# Mutations in a minibinder against ribosomal protein uL18

The target was large ribosomal subunit protein uL18 from Clostridium beijerinckii. Its binding site combined a helix rich in arginine and lysine with hydrophobic side chains from neighbouring loops and a strand.

Target sequence: MFKKVDKKASREKRHLRVRKKVFGTAERPRLSVFKSEKNIYAQVIDDINGVTLVAASSLEKDFAAKGGNKEGAKLVGELVAKKAIEKGIDVVVFDRGGYIYHGRIQELAQAAREAGLKF

Starting 70-residue minibinder: SKEEDLEDIEMTIMMYEGTIENIKKAIQKFKEEGDSPKNRRKIRKLKKFLREVQKDLREDIREYRRVKAQ

Structure prediction before any mutation:
């Protein structure tokens, strides 16, 4: 087996390992993020029961920013956090998926924390 | 950059730590629901999962330290 020295390859291996190992419950659900070129989405998921407890995205009616930039990611983070807190959820496990923790993903996570989610 | 790599590894560590806490609480919840073959199988699967996540957490802590020392 060849050992890769490349930082990109090391990061990719780490991200592949974690994709199947983030687990949410009703008491501490998983905050899952997904992004596309123009939009960004967040879900709060109970993996034991297989249900989405709350969701927010840049596709929602009257969304005040474009989903393709950091401002839109910030607003989605704030919105999903407010919805979760309204349902009595204030502690989550953040799941960045296979994305690097920077850019729009990081902005969403930081905004969710600022809005009151703990992770 | 070094700082970006450290933040990314740190986020991965936090994801594992949160998952470990969730697995431990789920095991305890199934223990409290009663002793049955179904619950014993669920607990056995969760304990195996816990060991796998703890192994990966230790690996990423080592990677964090290695990158920080550069």
């Amino acid at each position: 087996m060849f050992k890769k020295v490349d930082k990109k390859a090391s990061r990719e291996k780490r991200h592949l390992r974690v994709r199947k190992k983030v687990f949410g419950t009703a008491e501490r659900p998983r905050l899952s993020v997904f992004k596309s070129e123009k939009n960004i989405y967040a879900q709060v998921i109970d993996d034991i029961n297989g249900v989405t407890l709350v969701a927010a995205s840049s596709l929602e009616k009257d969304f005040a920013a474009k989903g393709g930039n950091k401002e839109g990611a910030k607003l989605v983070g704030e919105l999903v956090a407010k919805k979760a807190i309204e349902k009595g959820i204030d502690v989550v496990v953040f799941d960045r998926g296979g994305y690097i923790y920077h850019g729009r993903i990081q902005e969403l996570a930081q905004a969710a924390r600022e809005a009151g989610l703990k992770f | 950059s070094k700082e970006e790599d450290l933040e990314d590894i740190e986020m991965t560590i936090m994801m594992y730590e949160g998952t470990i806490e969730n697995i431990k609480k789920a095991i305890q919840k199934f223990k409290e629901e009663g002793d049955s073959p179904k619950n014993r199988r669920k607990i056995r699967k969760l304990k195996k999962f816990l060991r796998e996540v703890q192994k990966d957490l230790r690996e990423d802590i080592r990677e964090y330290r290695r990158v920080k020392a550069q």

Nothing was measured: all structures and effects on binding were computed predictions.

Binder helix 1 initially ran from target R11, R14, H15 and R96 across target V18, V22 and F23, while helix 2 presented acidic residues to target R14, R17 and K21. Each candidate was made from, and compared with, the best design so far, called the parent.

## D60->A

Binder D60, in helix 2, lay against target R14 and formed a salt bridge with R17. Grafting D60->A onto the parent left its predicted grip about unchanged. Alanine made no lasting contact, suggesting that this bridge was dispensable. The mutation was not kept.

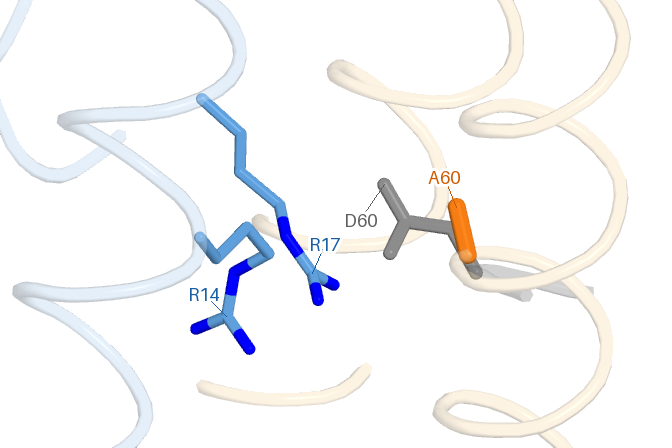
D60->A beside target R14 and R17, with the old side chain gray, the new one orange and target residues blue. Each close-up shows one of several predicted models, with close polar atoms joined by dashes; only those that persist from model to model count as bonds in the text.

## D60->A/R65->K

This candidate again removed the D60 contacts with target R14 and R17, and also changed binder R65, which had no steady partner. In prediction, it looked neither better nor worse than the parent, which stayed. Neither new residue engaged the target, and lysine preserved the charge at position 65, plausibly making that exchange harmless.

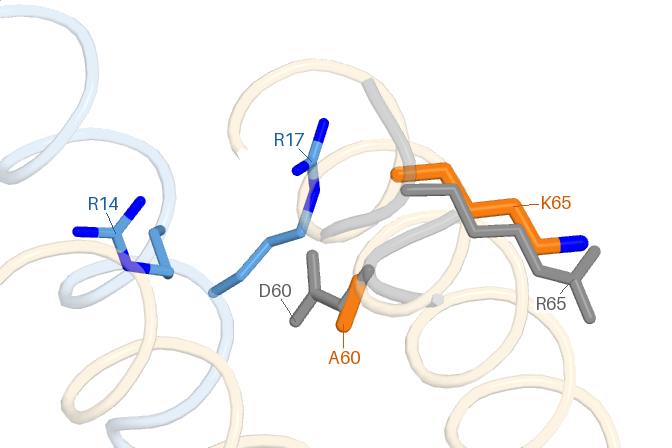
D60->A/R65->K, with target R14 and R17.

## M15->S/T19->Q

In helix 1, M15 nestled among target V18, V22, D95 and R96, while T19 touched target V22 and F23 and hydrogen-bonded to the backbone of K21 and F23. The M15->S/T19->Q variant was predicted to bind worse. Glutamine preserved threonine's contacts, but serine traded methionine's packing for a hydrogen bond to the target F94 backbone. Lost hydrophobic contact was a likely cause, although neither mutation was tested alone.

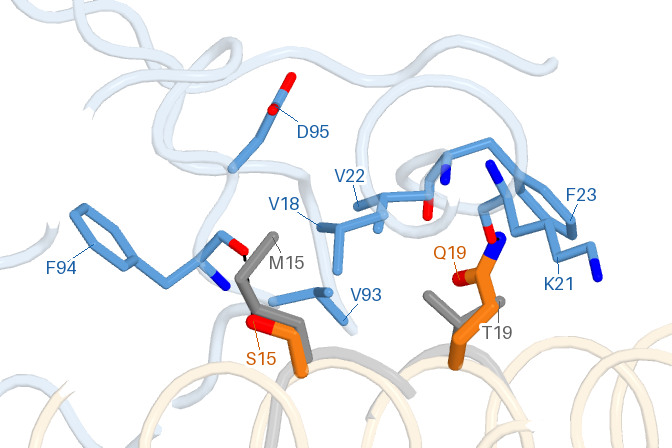
M15->S/T19->Q, with target V18, K21, V22, F23, F94 and D95.

## T19->Y

Binder T19 sat close against the target backbone at K21 and F23. By the model's reckoning, the T19->Y variant was a far weaker binder than the parent. No reliable bound arrangement emerged, so contacts could not be read; the aromatic ring may have been too large for this space.

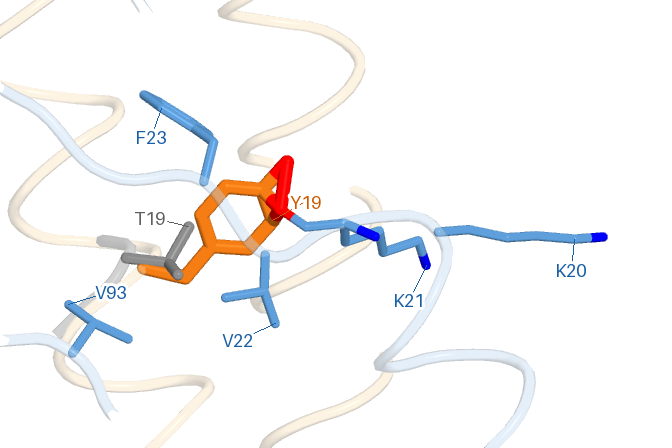
T19->Y, with target K20, K21, V22, F23 and V93.

## D8->Y

D8, in helix 1, formed salt bridges with target R14 and R96 and hydrogen bonds with H15 and the Y101 backbone. Introducing D8->Y greatly loosened the predicted grip. The binder could not be placed with confidence, possibly because a bulky neutral ring could not replace a compact carboxylate between arginines.

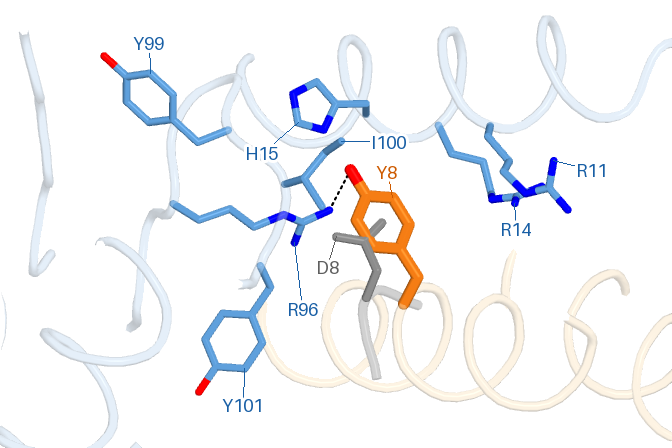
D8->Y, with target R11, R14, H15, R96 and Y101.

## M15->H/T19->Q

Binder M15 and T19 together covered the hydrophobic stretch of target V18, V22 and F23. The modelled M15->H/T19->Q variant looked like a much worse binder than the parent and had no dependable placement. Because Q19 had still docked alongside S15, the rigid, polar histidine was the likelier source of the further loss.

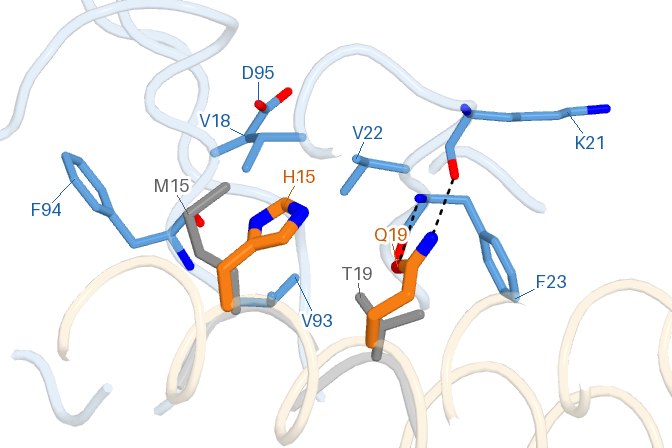
M15->H/T19->Q, with target V18, K21, V22, F23, F94 and D95.

## E59->I

E59, in helix 2, formed a salt bridge with target R17. The E59->I variant was predicted to bind better and became the parent. Isoleucine rested against that same arginine, while binder D5 lost its bridge to target R11. Arginine has a hydrocarbon stem as well as a charged tip, and nonpolar contact may have served better here, with binder D60 already supplying a countercharge.

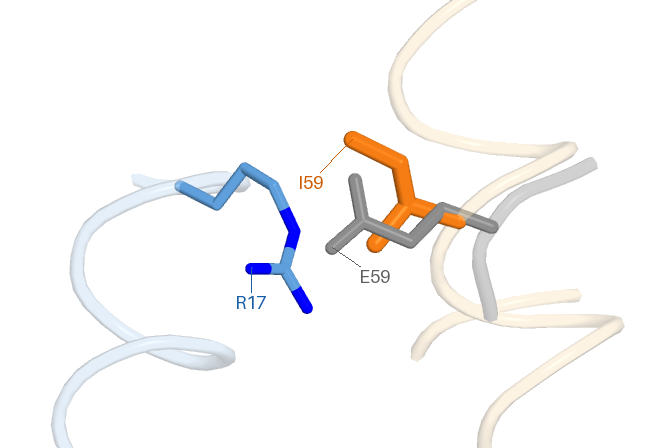
E59->I, with target R17.

## I9->W/T19->D

I9, in helix 1, touched target R14, and T19 bonded to the backbone of target K21 and F23. The model rated I9->W/T19->D a far weaker binder than the parent. Tryptophan still touched R14, while aspartate kept the F23 bond but lost that to K21, and binder M15 lost contact with target V22. Placing a charge beside hydrophobic residues may have been costly, but tryptophan's share was unresolved.

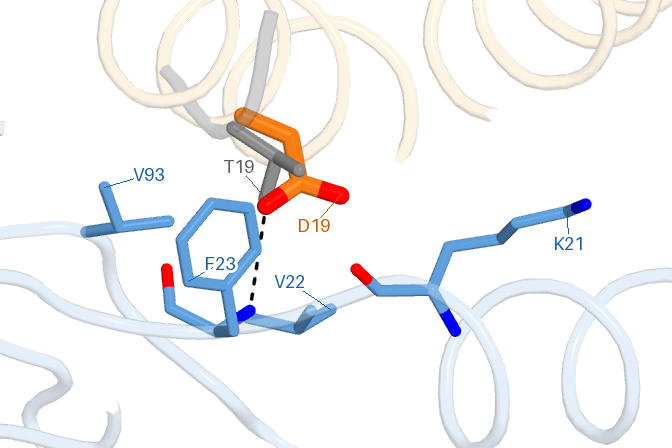
T19->D, with target K21, V22, F23 and V93.

## D8->Q/D60->H

Binder D8 paired with target R14 and R96, and binder D60 with target R17. Grafting D8->Q/D60->H onto the parent sharply weakened its predicted hold, and no trustworthy complex was obtained. Since position 60 had tolerated alanine, suspicion fell on the charge lost at position 8, though histidine could have contributed.

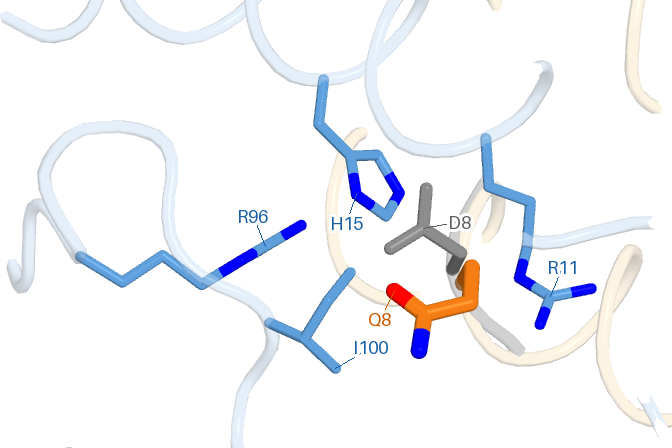
D8->Q, with the old binder overlaid on the new pose near target R11, H15, R96 and I100.

## E4->D

E4, near the start of helix 1, only grazed target H102. The E4->D variant looked about equal to the parent in predicted binding and was not kept. The shorter acid had no steady partner, consistent with a peripheral position.

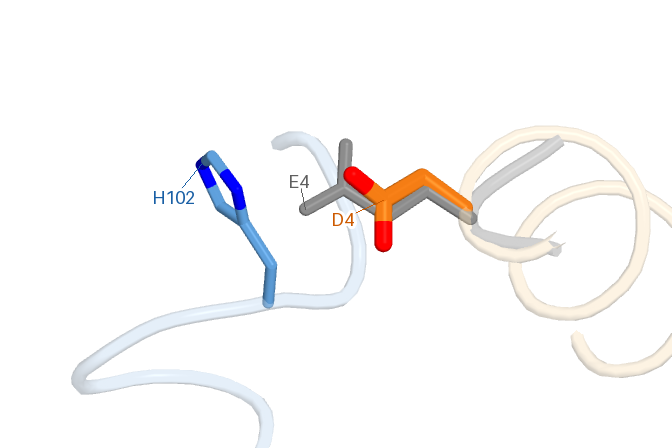
E4->D, with target H102.

## D5->E/F49->L

In the parent, D5 of helix 1 brushed target K7 and R14, and F49 of helix 2 lay against target K21 and F23. The D5->E/F49->L variant was predicted to bind better and became the parent. Glutamate formed salt bridges with target R11 and R14, probably through its longer reach. Leucine retained only the K21 contact, binder V53 also met that lysine, and binder T19 lost its bonds to the target backbone. Neither mutation could be credited alone.

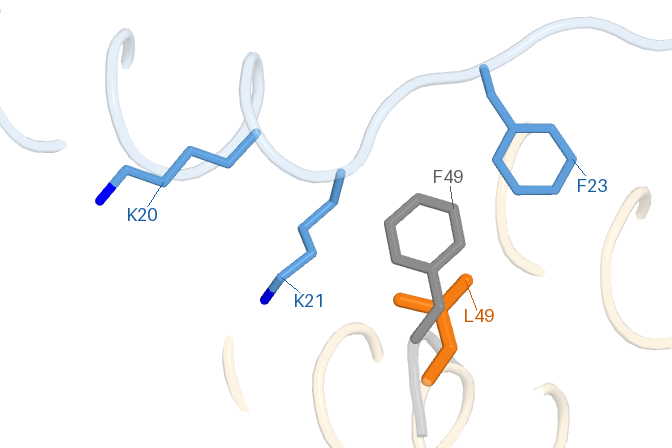
F49->L, with target K20, K21 and F23.

## D8->T

Binder D8 was now enclosed by target R11, H15, R96 and Y101 and still bridged to R14 and R96. By the model's reckoning, D8->T was a far weaker binder than the parent. Threonine kept much of the packing and the Y101 backbone bond, but lost the salt bridges and the H15 hydrogen bond. As with tyrosine and glutamine, the missing negative charge was the likely problem.

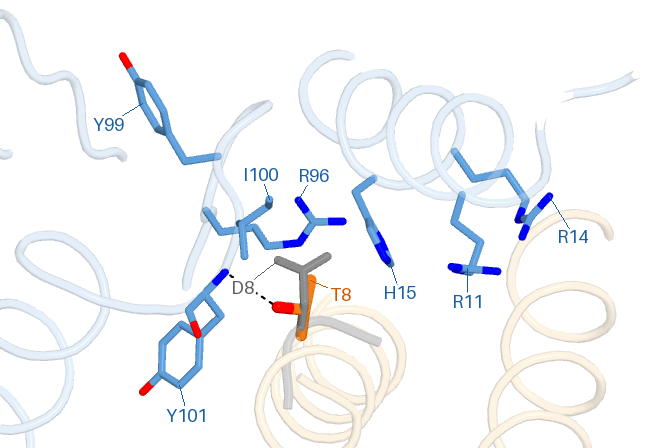
D8->T, with target R11, R14, H15, R96 and Y101.

## E7->A/T19->S

E7, in helix 1, hydrogen-bonded to target Q106, and T19 rested on target V22 and F23. Adding E7->A/T19->S loosened the parent's predicted grip. Alanine merely skimmed target Y101, while serine bonded to the backbone of target K21 and F23 but gave up threonine's packing. Either loss could have mattered.

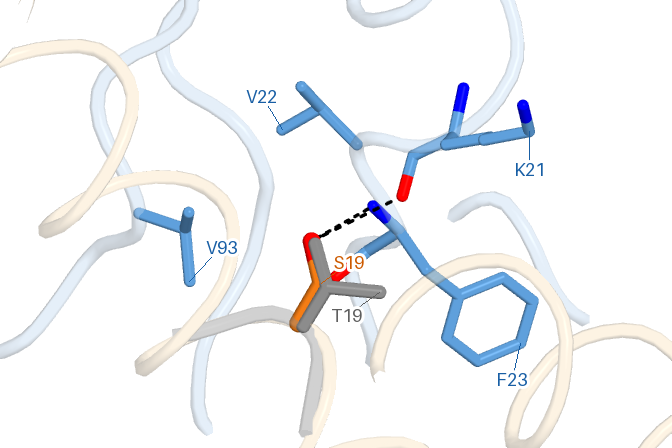
T19->S, with target K21, V22, F23 and V93.

## T19->S

This candidate changed only binder T19, the neighbour of target V22 and F23. In the model it looked like a probably worse binder than the parent. Serine made the backbone bonds and touched V22 but no longer packed against F23, hinting that threonine's methyl group was useful.

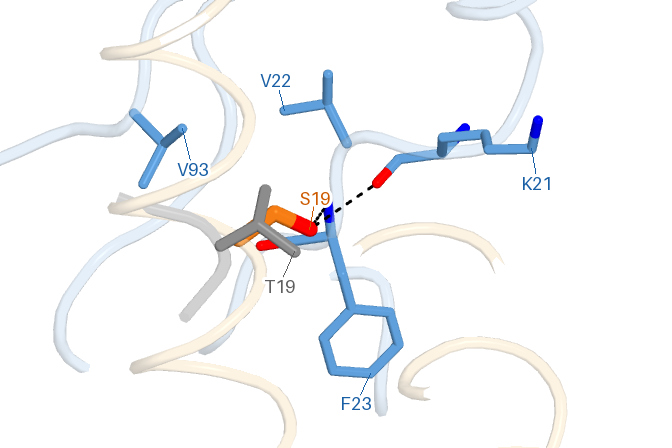
T19->S alone, with target K21, V22, F23 and V93.

## D56->Q

D56, in helix 2, touched target R17 and formed a salt bridge with K21. The D56->Q variant was predicted to bind far worse. Its position on the target was too uncertain to assign contacts, but an acid between these basic residues may have helped to seat helix 2.

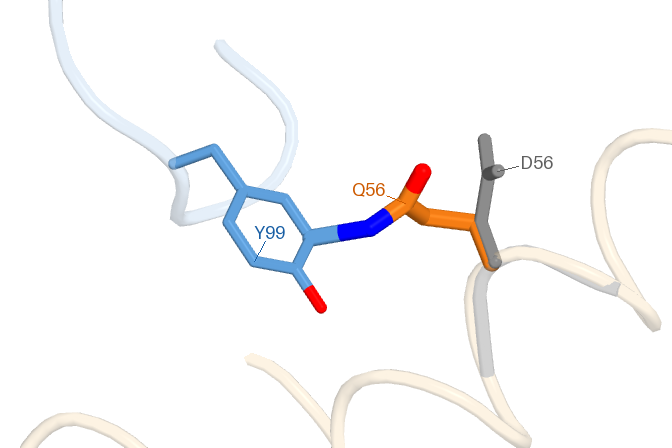
D56->Q, with the old binder overlaid on the new pose near target Y99.

## T12->W

T12, in helix 1, fitted against target R14 and V18 and hydrogen-bonded to R96. The model judged T12->W a weaker binder than the parent. Tryptophan reached target H15, R19 and R96, but binder E5 and D8 lost their bridges to target R14, and D8 lost its bond to H15. The large ring apparently made its contacts at the expense of the network around D8.

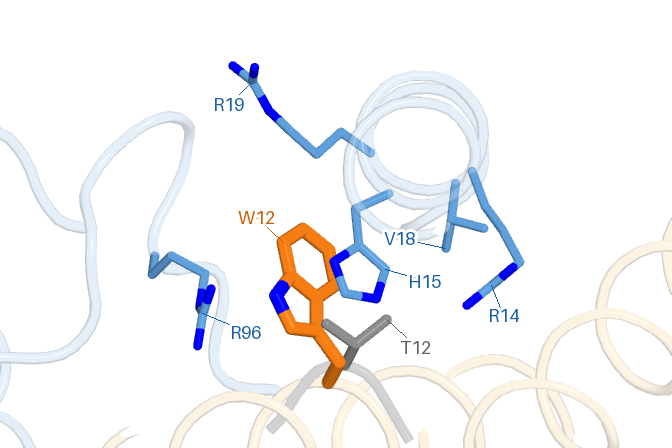
T12->W, with target R14, H15, V18, R19 and R96.

## T19->S/E63->N

Binder T19 contacted target V22 and F23, while E63 in helix 2 hydrogen-bonded to target S10. Grafting T19->S/E63->N onto the parent left its predicted grip essentially unchanged, and neither mutation was kept. Serine again bonded to the target backbone, and asparagine scarcely reached target S10 and R14. The contacts did not explain why this pair held level when T19->S alone probably did not.

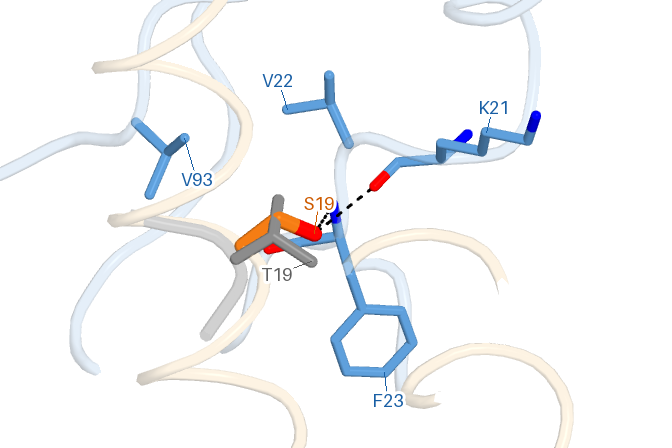
T19->S from the pair with E63->N, with target K21, V22, F23 and V93.

## M11->I

M11, in helix 1, lay among target F94, R96, Y101 and F119. The modelled M11->I variant looked no better and no worse than the parent, which was retained. Isoleucine kept all but the F119 contact, which binder M14 picked up, suggesting that this aromatic patch accepted more than one hydrophobic shape.

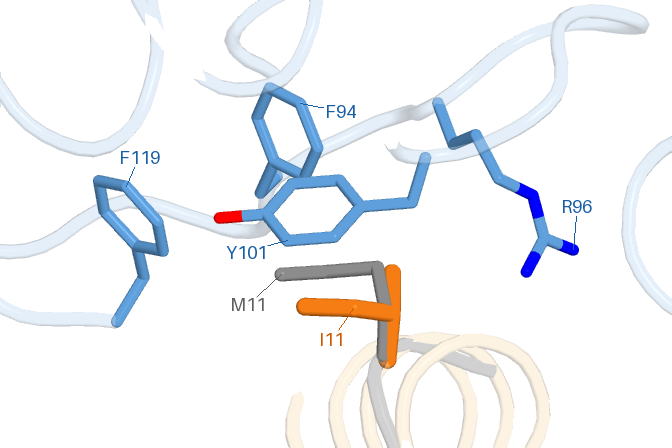
M11->I, with target F94, R96, Y101 and F119.

## E7->A/K38->R

Binder E7 bonded to target Q106, whereas K38 in helix 2 had no steady target contact. The E7->A/K38->R variant was predicted to bind slightly better and was kept. Alanine only grazed target Y101 and Q106, R38 remained unengaged, and binder K29 gained a salt bridge with target E27. Alanine's preference for helices might have helped, but the contacts gave no clear cause and neither mutation was isolated.

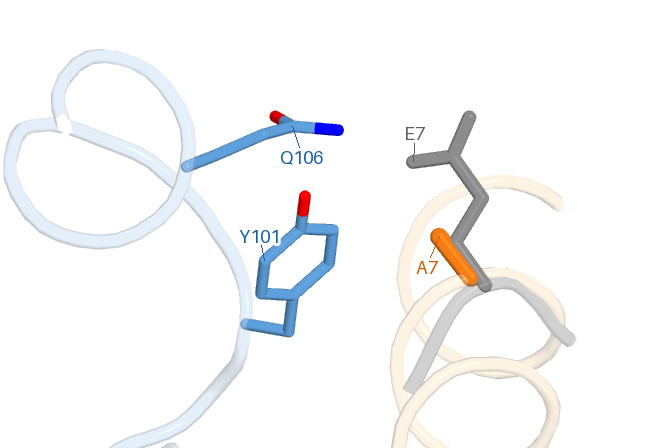
E7->A, with target Y101 and Q106.

## The resulting design and what the target favors

The best design carried D5->E/E7->A/K38->R/F49->L/E59->I. It was predicted to bind far better than the starting design, with a confidently modelled interface.

Final sequence: SKEEELADIEMTIMMYEGTIENIKKAIQKFKEEGDSPRNRRKIRKLKKLLREVQKDLRIDIREYRRVKAQ

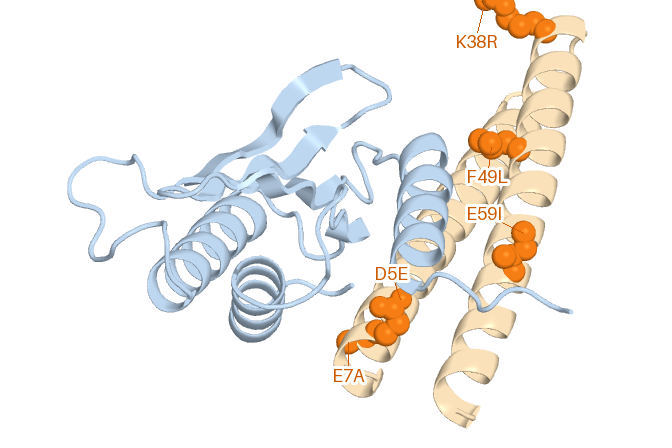
The final complex, with the target pale blue, the binder pale orange and side chains that differ from the start as orange spheres.

The predictions favored aspartate at binder position 8, facing target R14, H15 and R96, and at position 56, facing target K21. Other acids were more negotiable. Glutamate at position 5 belonged to an improving pair, D60 was dispensable, and isoleucine was preferred at 59, although its contact with target R17 did not persist in the final complex.

Along helix 1, the predictions favored a hydrophobic residue at position 11 against target F94 and Y101, methionine at 15 against target V18 and V22, and compact threonines at 12 and 19. The evidence for position 15 came only from paired mutations. The changes to avoid were neutralizing D8 or D56, placing large aromatic rings at 12 or 19, and, less certainly, introducing a polar residue at 15 or an acid at 19.